Client: The target is a bacterial DUF4406 domain-containing protein: MKIYIAGKITKCLNFKAKFGAAEEKLCAEGHIVMNPAVLPGRFDFDDYMHICYAMIDVCDAVYFLDNWQDSRGAKLEMEYSIASGKMVLFEAMQAENLGNMMI

The starting antibody Fv is: VH: QVQLQESGPGLVKPSETLSLTCSVSGGSIKFARLTWIRQPPGKGLEWVGYIESSGFTNYNPSLKSRITISVAPSKNHFSLELTSMTAADTAVYYCARRENKDGKYKDYWGQGTLVTVSS VL: DIVMTQSPVSLPVTPGEPASISCNSSQSLLRRNGRSALDWYLQKPGQSPKLMIYLASRRDFGVPDRFSGSGSGTDFTLKISRVEAEDVGVYYCMQDLGGTWTFGPGTRVDIK

Folding the sequences together gives this model.
């Protein structure tokens, strides 16, 4: 699949490492990864959202890092992914799913 | 070839909970939207909700408080529970699987199972 | 809530002639990428619904090219260039904007 990574960038000191680790994992699983953490800094929030929505448009799924709910941009990307019919994936299992997958 | 089959009781008493299972064969439930749709006799189609293998769900707002959709990846199944059944819930219940890759849909439906709510 | 309407309610057809079905959405179904989140299904008598057209104009695998979809935003049309006896059934449009599905009320196509 083609997968976009969504998560907290603003006020996240290690965001490049977190996005990079997710990219490595997804690539090892055979996916093509769109990593927005490679975008240059110091553009406006609206400019990043415009670019990132276009990145999502060309993907099949969006992979949400465990910090995504702390990010205004990632929360908007969640709404956008649902509205665009993209599959929603999570780095961290939701508490409900963890209970369902107990060994 | 991907095939879907609904299973569960054909008769449910008022106020009880409906439980249906959809068995998927010939393909994985991963990377697909796993959907429940219903059709009252002689009437149109109504979406109930979906689950993705990640556990992400989205439900019809008019039914949301009564719905639980779950996935059993190890059995390649997904399920619907609908609580507090009434005569208005009498319908044929369909399961469906949609894959969306590169903007192309692969859409598979079960044959449907009639559920009647009666005393 | 997105309201879907269809016209006509019933469409008697003569084999070999064209047919046209309209679908309207109370809100624009247009996505940012220029595609509209509108699908068409056919439910033949006694069968499950079958996807015919998705994203307003794309034919599903195995759907004959006599079926075509058109429209954008709020107004959509399904056309059958030459109706065949196997085309009878109920045609539903369906919106998939925002992750929720809403079906239209259906258009019954029958042979005259």
């Amino acid at each position: 699949m083609k997968i976009y990574i969504a998560g907290k960038i603003t006020k996240c000191l290690n965001f490049k490492a977190k996005f990079g680790a997710a990219e490595e994992k997804l690539c090892a699983e055979g996916h093509i990864v769109m990593n927005p953490a490679v975008l240059p800094g110091r553009f406006d929030f609206d400019d990043y959202m415009h670019i990132c929505y276009a990145m999502i448009d060309v993907c099949d799924a969006v992979y949400f890092l465990d910090n995504w709910q702390d990010s205004r941009g990632a929360k908007l990307e969640m709404e956008y992914s649902i509205a665009s019919g993209k599959m929603v994936l999570f780095e961290a299992m939701q508490a409900e799913n963890l209970g369902n997958m107990m060994i | 070839q991907v095939q879907l089959q609904e299973s569960g009781p054909g008769l449910v008493k008022p106020s009880e909970t409906l439980s249906l299972t959809c068995s998927v064969s010939g393909g994985s439930i991963k990377f697909a939207r796993l959907t429940w749709i219903r059709q009252p006799p002689g009437k149109g189609l109504e979406w109930v909700g979906y689950i993705e293998s990640s556990g992400f769900t989205n439900y019809n707002p008019s039914l949301k408080s009564r719905i639980t959709i779950s996935v059993a990846p190890s059995k390649n199944h997904f399920s619907l529970e609908l609580t507090s059944m009434t005569a208005a819930d009498t319908a044929v219940y369909y399961c469906a699987r949609r894959e969306n890759k590169d903007g192309k849909y692969k859409d598979y439906w079960g044959q449907g199972t009639l559920v009647t709510v009666s005393s | 809530d997105i309201v879907m309407t269809q016209s006509p309610v019933s469409l008697p057809v003569t084999p070999g002639e064209p047919a046209s079905i309209s679908c309207n959405s109370s809100q624009s179904l247009l996505r940012r990428n220029g595609r509209s989140a509108l699908d068409w299904y056919l439910q033949k008598p006694g069968q499950s619904p079958k996807l015919m057209i998705y994203l307003a104009s794309r034919r599903d695998f195995g759907v004959p090219d006599r079926f075509s979809g058109s429209g954008s935003g709020t107004d959509f049309t399904l056309k059958i260039s030459r109706v065949e006896a196997e085309d009878v059934g109920v045609y539903y449009c369906m919106q998939d904007l925002g992750g929720t599905w809403t079906f239209g009320p259906g258009t019954r196509v029958d042979i005259k």

How does it sit?

Consultant: Binder residues carry HC (heavy chain) or LC (light chain), numbered sequentially along each chain; unprefixed residues are the target's. HC F31 rests on M1, H31 and M87. HC E52 and HC S54 hydrogen-bond to the backbone of strand residue V88, beside HC F56. HC D102 pairs with K2, while LC R31 and LC R32 meet the target's helices. All structures and binding changes here come from a computational model of the interface, not from measurement.

Client: The first mutant has HC F31N, replacing the ring on M1, H31 and M87, and HC K101G, replacing a lysine that grazes D60. What happens to affinity?

Consultant: Predicted affinity falls sharply, and no reliable pose emerges. Lost aromatic packing is a plausible cause, but the mutations aren't separated.

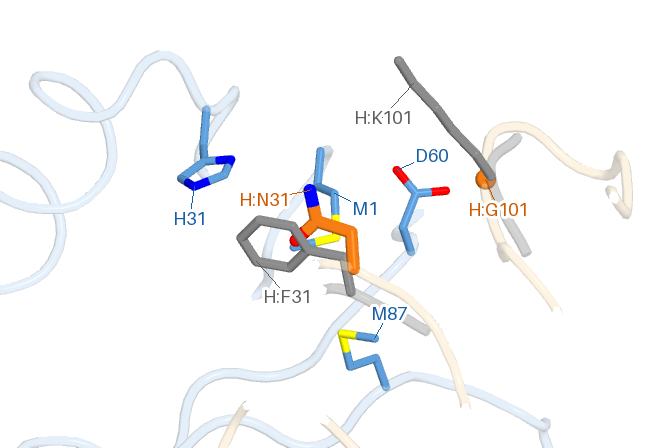
HC F31N and HC K101G, old side chains gray and new orange, with target M1, H31, D60 and M87 in blue. These views use one predicted model apiece and draw its polar contacts as dashes; only those that persist from model to model count as bonds in the text.

Client: LC L97 only brushes A83. Is LC L97G a tighter or looser binder?

Consultant: Tighter, as predicted, and it becomes the running best. Glycine still brushes A83, while HC R33 gains G85 and HC F31 loses M87. Removing bulk may let neighboring loops settle.

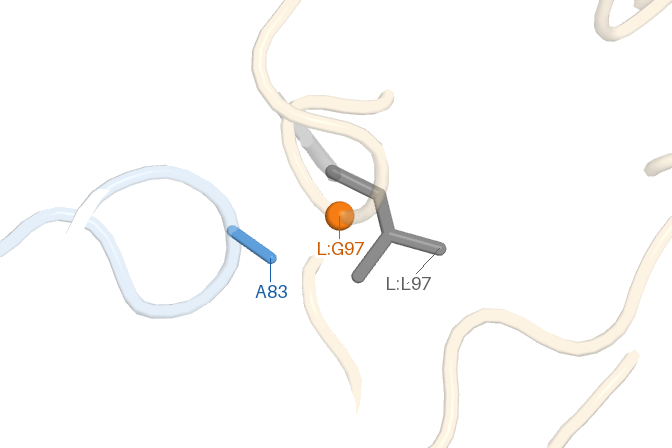
LC L97G beside target A83.

Client: HC E52 contacts M87 and V88, LC R31 bonds to the A83 and S84 backbone, and LC G97 grazes A83. Good or bad for binding: HC E52Q, LC R31Y and LC G97L?

Consultant: Very bad, by prediction. Glutamine keeps glutamate's contacts, but tyrosine lies on S84 without arginine's hydrogen bonds. That loss and the returning leucine are the likelier causes.

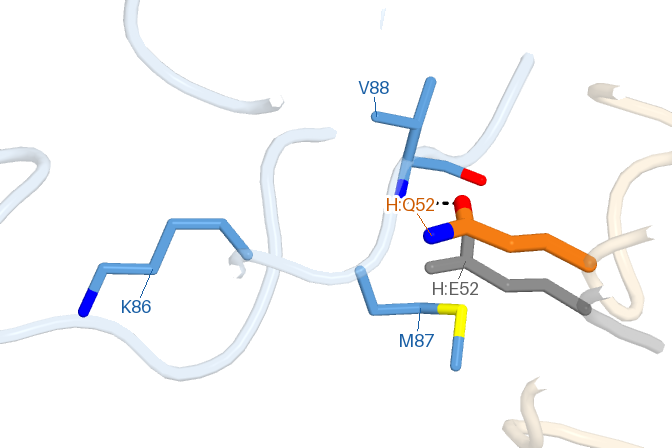
HC E52Q with target K86, M87 and V88.

Client: HC K30 has no stable contact, and LC G97 skims A83. Tell me what HC K30S with LC G97Y does to affinity.

Consultant: It lowers modelled affinity. Neither new residue finds a lasting partner, the pose shifts, and HC R33 leaves G85. Bulk at LC 97 may again be unwelcome.

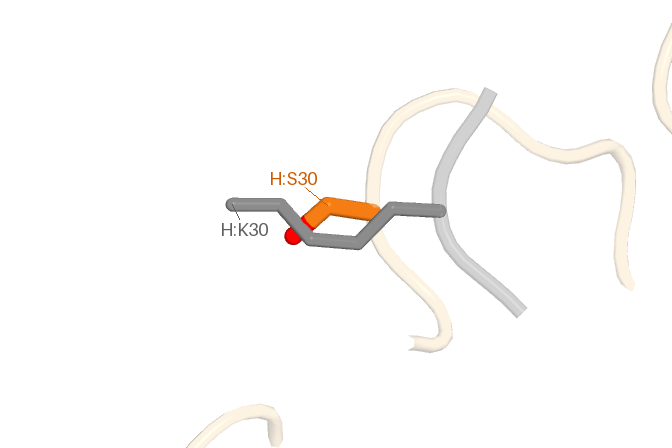
HC K30S, with no target residue close enough to draw.

Client: HC E52 lies against M87, and both it and HC S54 bond to the V88 backbone. Is HC E52Q with HC S54G tighter or looser?

Consultant: Predicted tighter, so both join the running best. Glutamine retains its contacts, while glycine gives up the bond and grazes M93, N97 and M101. A neutral amide may be easier to bury against backbone than a carboxylate, though neither mutation is isolated.

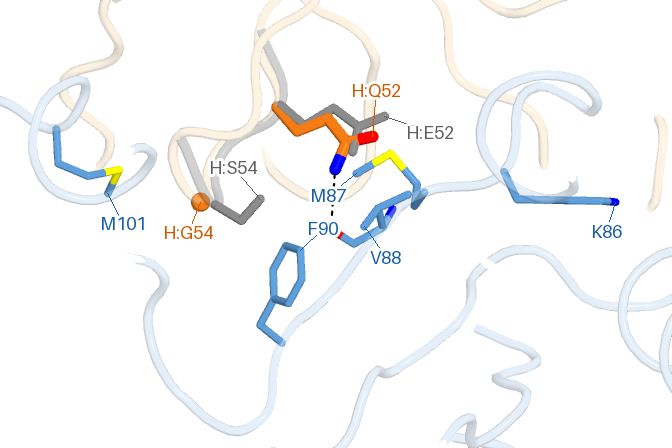
HC E52Q and HC S54G with target M87, V88 and M101.

Client: HC F31 rests on M1 and H31; HC D102 salt-bridges K2 and bonds through its backbone to D60. Good or bad: HC F31W with HC D102R?

Consultant: Very bad for predicted binding. Tryptophan adds L26, E29 and L89, but the K2 salt bridge goes, as does LC R32's bond to H50. Putting a positive charge against lysine may outweigh the extra packing.

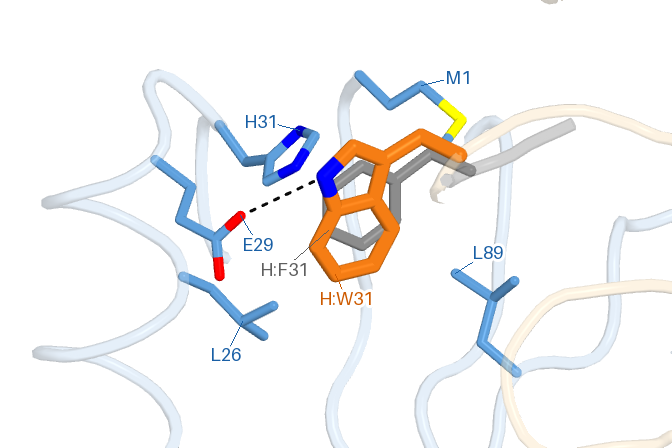
HC F31W with target M1, L26, E29, H31 and L89.

Client: HC G55's backbone bonds to target N100, and HC F56 covers I82, V88 and F90. What do HC G55N and HC F56D do to affinity?

Consultant: They greatly lower it in the model, leaving no dependable pose. Aspartate probably suits that hydrophobic patch poorly, and losing glycine may strain the loop.

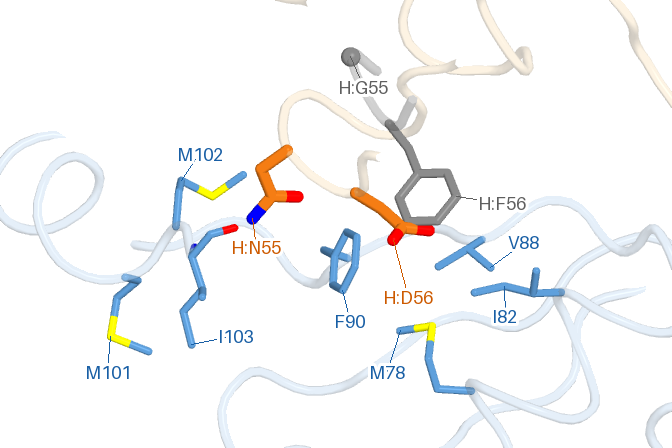
HC G55N and HC F56D with target M78, I82, V88 and F90.

Client: HC N100 lightly touches D60 and G85. Relative to the running best, is HC N100Q tighter or looser?

Consultant: Much looser, as computed. Glutamine only skims those residues and M1, but the pose shifts and CDR-H2's contacts rearrange. The local contacts don't explain so large a drop; perhaps the longer side chain doesn't fit.

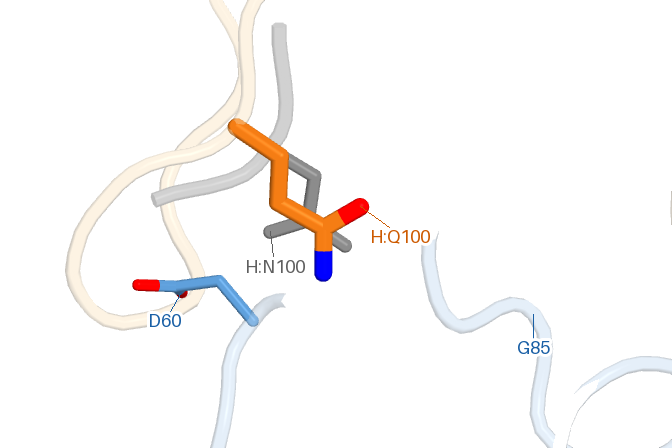
HC N100Q with target D60 and G85.

Client: LC R32 bonds to H50, lies on Y53 and Y80, and here salt-bridges D57. HC G54 grazes M93, N97 and M101, and LC G97 grazes A83. Good or bad: HC G54L, LC R32I and LC G97A?

Consultant: Predicted to be very bad, with no trustworthy pose. Crowding at either former glycine or losing arginine's contacts could be responsible.

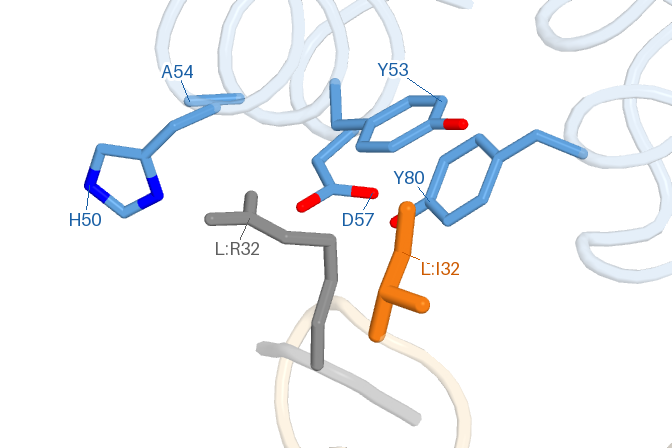
LC R32I with target H50, Y53, D57 and Y80.

Client: HC F31 meets M1 and H31, HC G55 bonds to target N100, and HC D102 pairs with K2. What do HC F31W, HC G55V and HC D102S do?

Consultant: They lower expected affinity steeply. The pose shifts, tryptophan moves to M87 and L89, and valine loses the backbone bond. Serine hydrogen-bonds to K2, V58 and D60, which may not replace a charge pair.

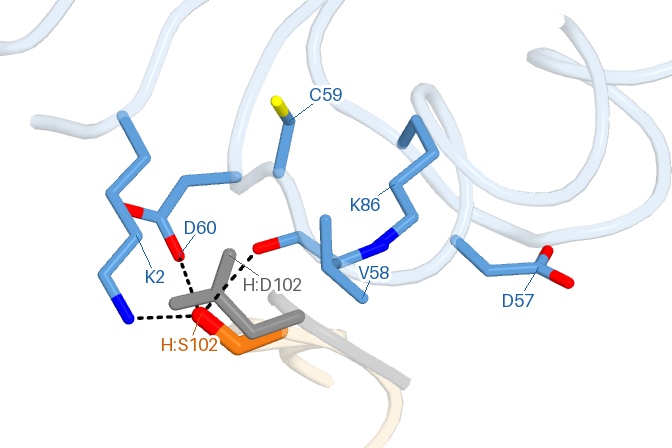
HC D102S with target K2, V58 and D60.

Client: HC R33 rests on G85, HC G54 skims M93, N97 and M101, and HC N58 brushes I82. Tighter or looser with HC R33F, HC G54S and HC N58I?

Consultant: Tighter in the prediction, making this the running best. Phenylalanine spans G85 and M87, serine regains the V88 bond and meets L89, and isoleucine covers I82 and G99. HC F56 also gains packing. Better hydrophobic coverage probably helps, though the credit can't be divided.

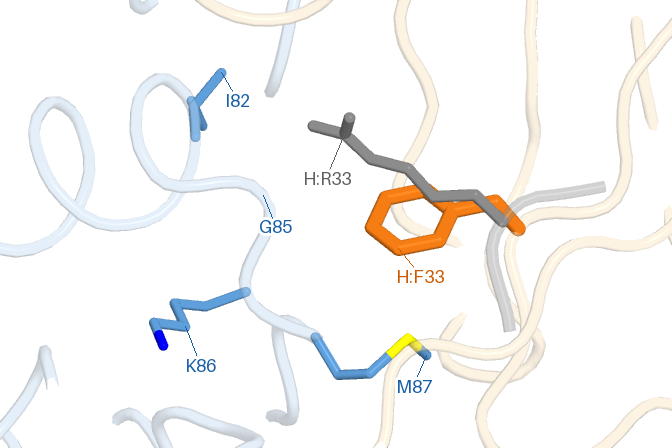
HC R33F with target I82, G85, K86 and M87.

Client: HC F56 now contacts M78, I82, V88, F90, L98 and G99. HC Y59's backbone bonds to target N100, and LC N33 grazes D57. Good or bad: HC F56G, HC Y59R and LC N33I?

Consultant: Very bad for modelled binding. Glycine merely skims E96 and L98, arginine loses the bond, and isoleucine sits against charged D57. Emptying the hydrophobic patch is probably the main cost.

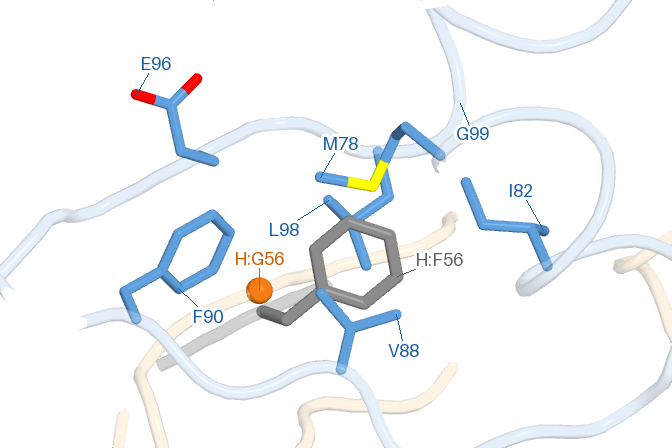
HC F56G with target M78, I82, V88, F90 and L98.

Client: HC F33 lies on G85 and M87, and LC G97 brushes A83. What do HC F33Y and LC G97Y do to affinity?

Consultant: They lower predicted affinity. HC Y33 adds hydrogen bonds to the G85 and K86 backbone, but HC F56 loses M78 and HC T57 loses its bond to G99. LC Y97 still hardly reaches A83. Burying the hydroxyl or accommodating the added bulk may cost more than the new bonds return.

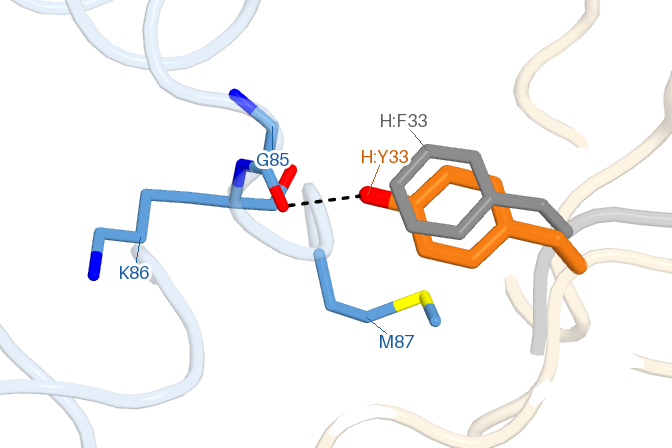
HC F33Y with target G85, K86 and M87.

Client: LC R32 bonds to H50 and leans on Y53 and Y80; LC T100 grazes I103. Is LC R32L with LC T100I tighter or looser?

Consultant: Neither; predicted affinity roughly matches the running best, which stays. Leucine keeps both tyrosine contacts without the H50 bond, and isoleucine still grazes I103. Packing may matter more than charge at LC 32.

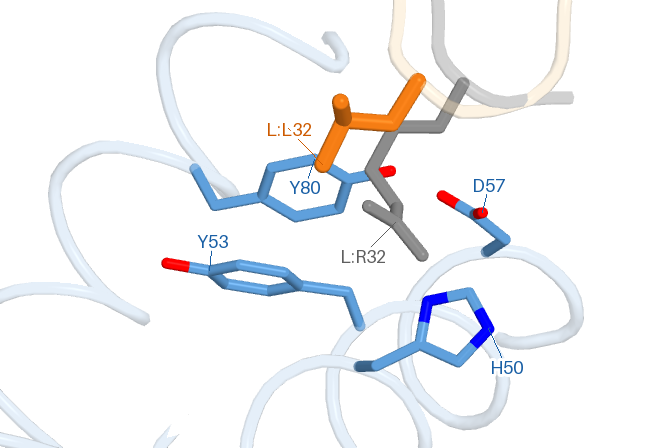
LC R32L with target H50, Y53, D57 and Y80.

Client: HC F31 contacts M1, H31 and L89, HC F33 covers G85 and M87, and HC S54 bonds to V88 and touches L89. Good or bad: HC F31I, HC F33Y and HC S54A?

Consultant: Bad, as computed. Isoleucine trades H31 for M87, tyrosine bonds to the G85 backbone, and alanine has no lasting contact. Any of them could contribute, though both mutants carrying HC F33Y fall behind.

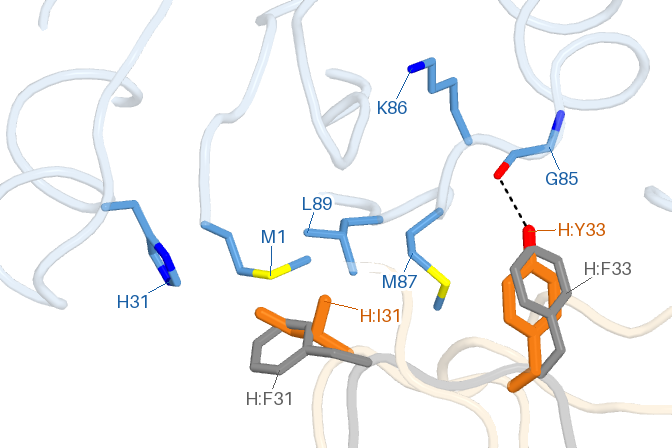
HC F31I and HC F33Y with target M1, H31, G85, M87 and L89.

Client: HC Y59's backbone bonds to target N100, and LC R31 bonds to the A83 and S84 backbone. What do HC Y59K and LC R31F do?

Consultant: They lower expected affinity. Lysine makes no stable contact, and phenylalanine rests on S84 without hydrogen bonds. As with tyrosine earlier, a ring seems a poor substitute for arginine's donors.

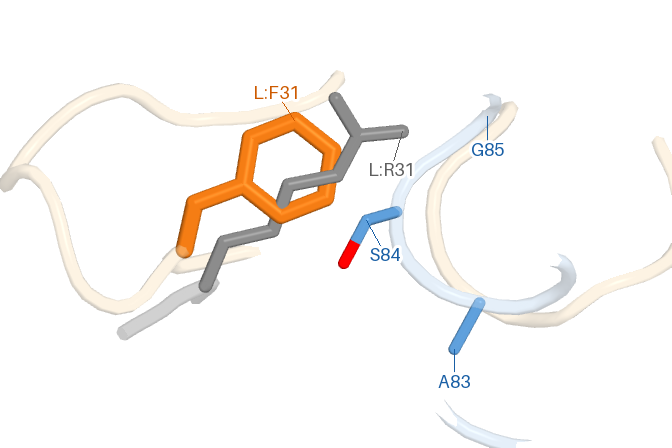
LC R31F with target A83, S84 and G85.

Client: HC F56 fills the patch around I82, V88 and F90, and HC D102 pairs with K2. Is HC F56H with HC D102E tighter or looser?

Consultant: Looser, by prediction. The pose shifts, histidine keeps only I82 and V88, and glutamate touches K2 without a salt bridge. Both the ring's hydrophobicity and the acid's length may matter.

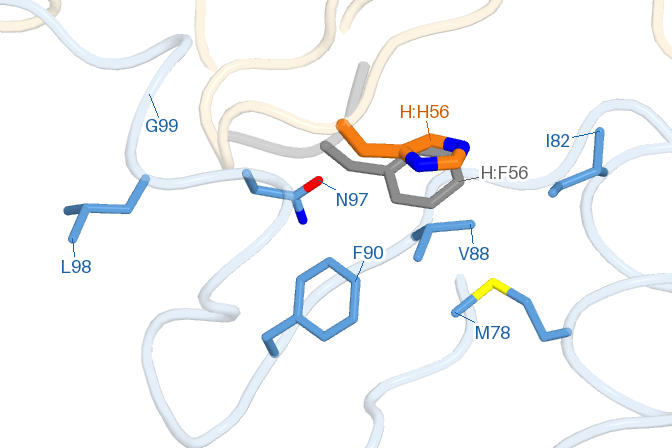
HC F56H with target M78, I82, V88, F90 and L98.

Client: Which design is best overall?

Consultant: The one carrying HC R33F, HC E52Q, HC N58I and LC L97G, with HC S54 restored. It is predicted to bind far better than the start, through a confidently modelled interface: VH: QVQLQESGPGLVKPSETLSLTCSVSGGSIKFAFLTWIRQPPGKGLEWVGYIQSSGFTIYNPSLKSRITISVAPSKNHFSLELTSMTAADTAVYYCARRENKDGKYKDYWGQGTLVTVSS VL: DIVMTQSPVSLPVTPGEPASISCNSSQSLLRRNGRSALDWYLQKPGQSPKLMIYLASRRDFGVPDRFSGSGSGTDFTLKISRVEAEDVGVYYCMQDGGGTWTFGPGTRVDIK

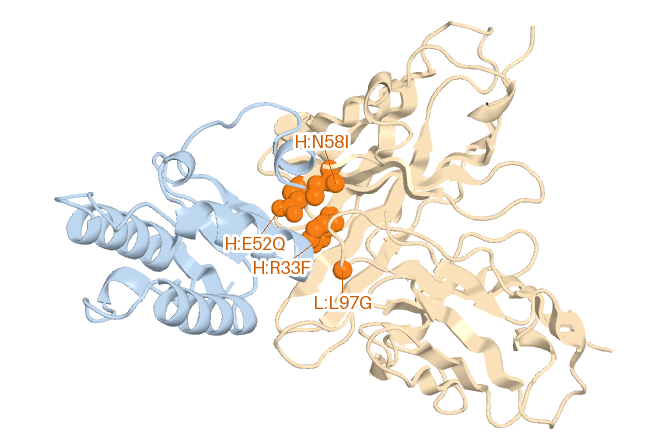
The final complex, target pale blue and binder pale orange, with side chains that differ from the start as orange spheres.

Client: What does this target want from a binder?

Consultant: The predictions favor hydrophobic packing around the strand from M87 to F90: HC F56 in the patch between M78, I82, V88 and F90, HC I58 on I82, HC F33 on M87, and HC F31 on M1, H31 and L89. Neutral HC Q52 and HC S54 bond to the strand's backbone, although glycine is tolerated at HC 54.

Around that core, they favor a short acid at HC 102 for K2, asparagine at HC 100, arginine at LC 31 for the helix backbone, and glycine at LC 97. LC 32 appears to accept arginine or leucine against the tyrosines.

They disfavor small or polar residues at HC 56, lengthening HC 100, losing the K2 salt bridge, rings at LC 31 and bulk at LC 97. Only LC L97G and HC N100Q appear as single mutations, so the other preferences are inferred from combinations.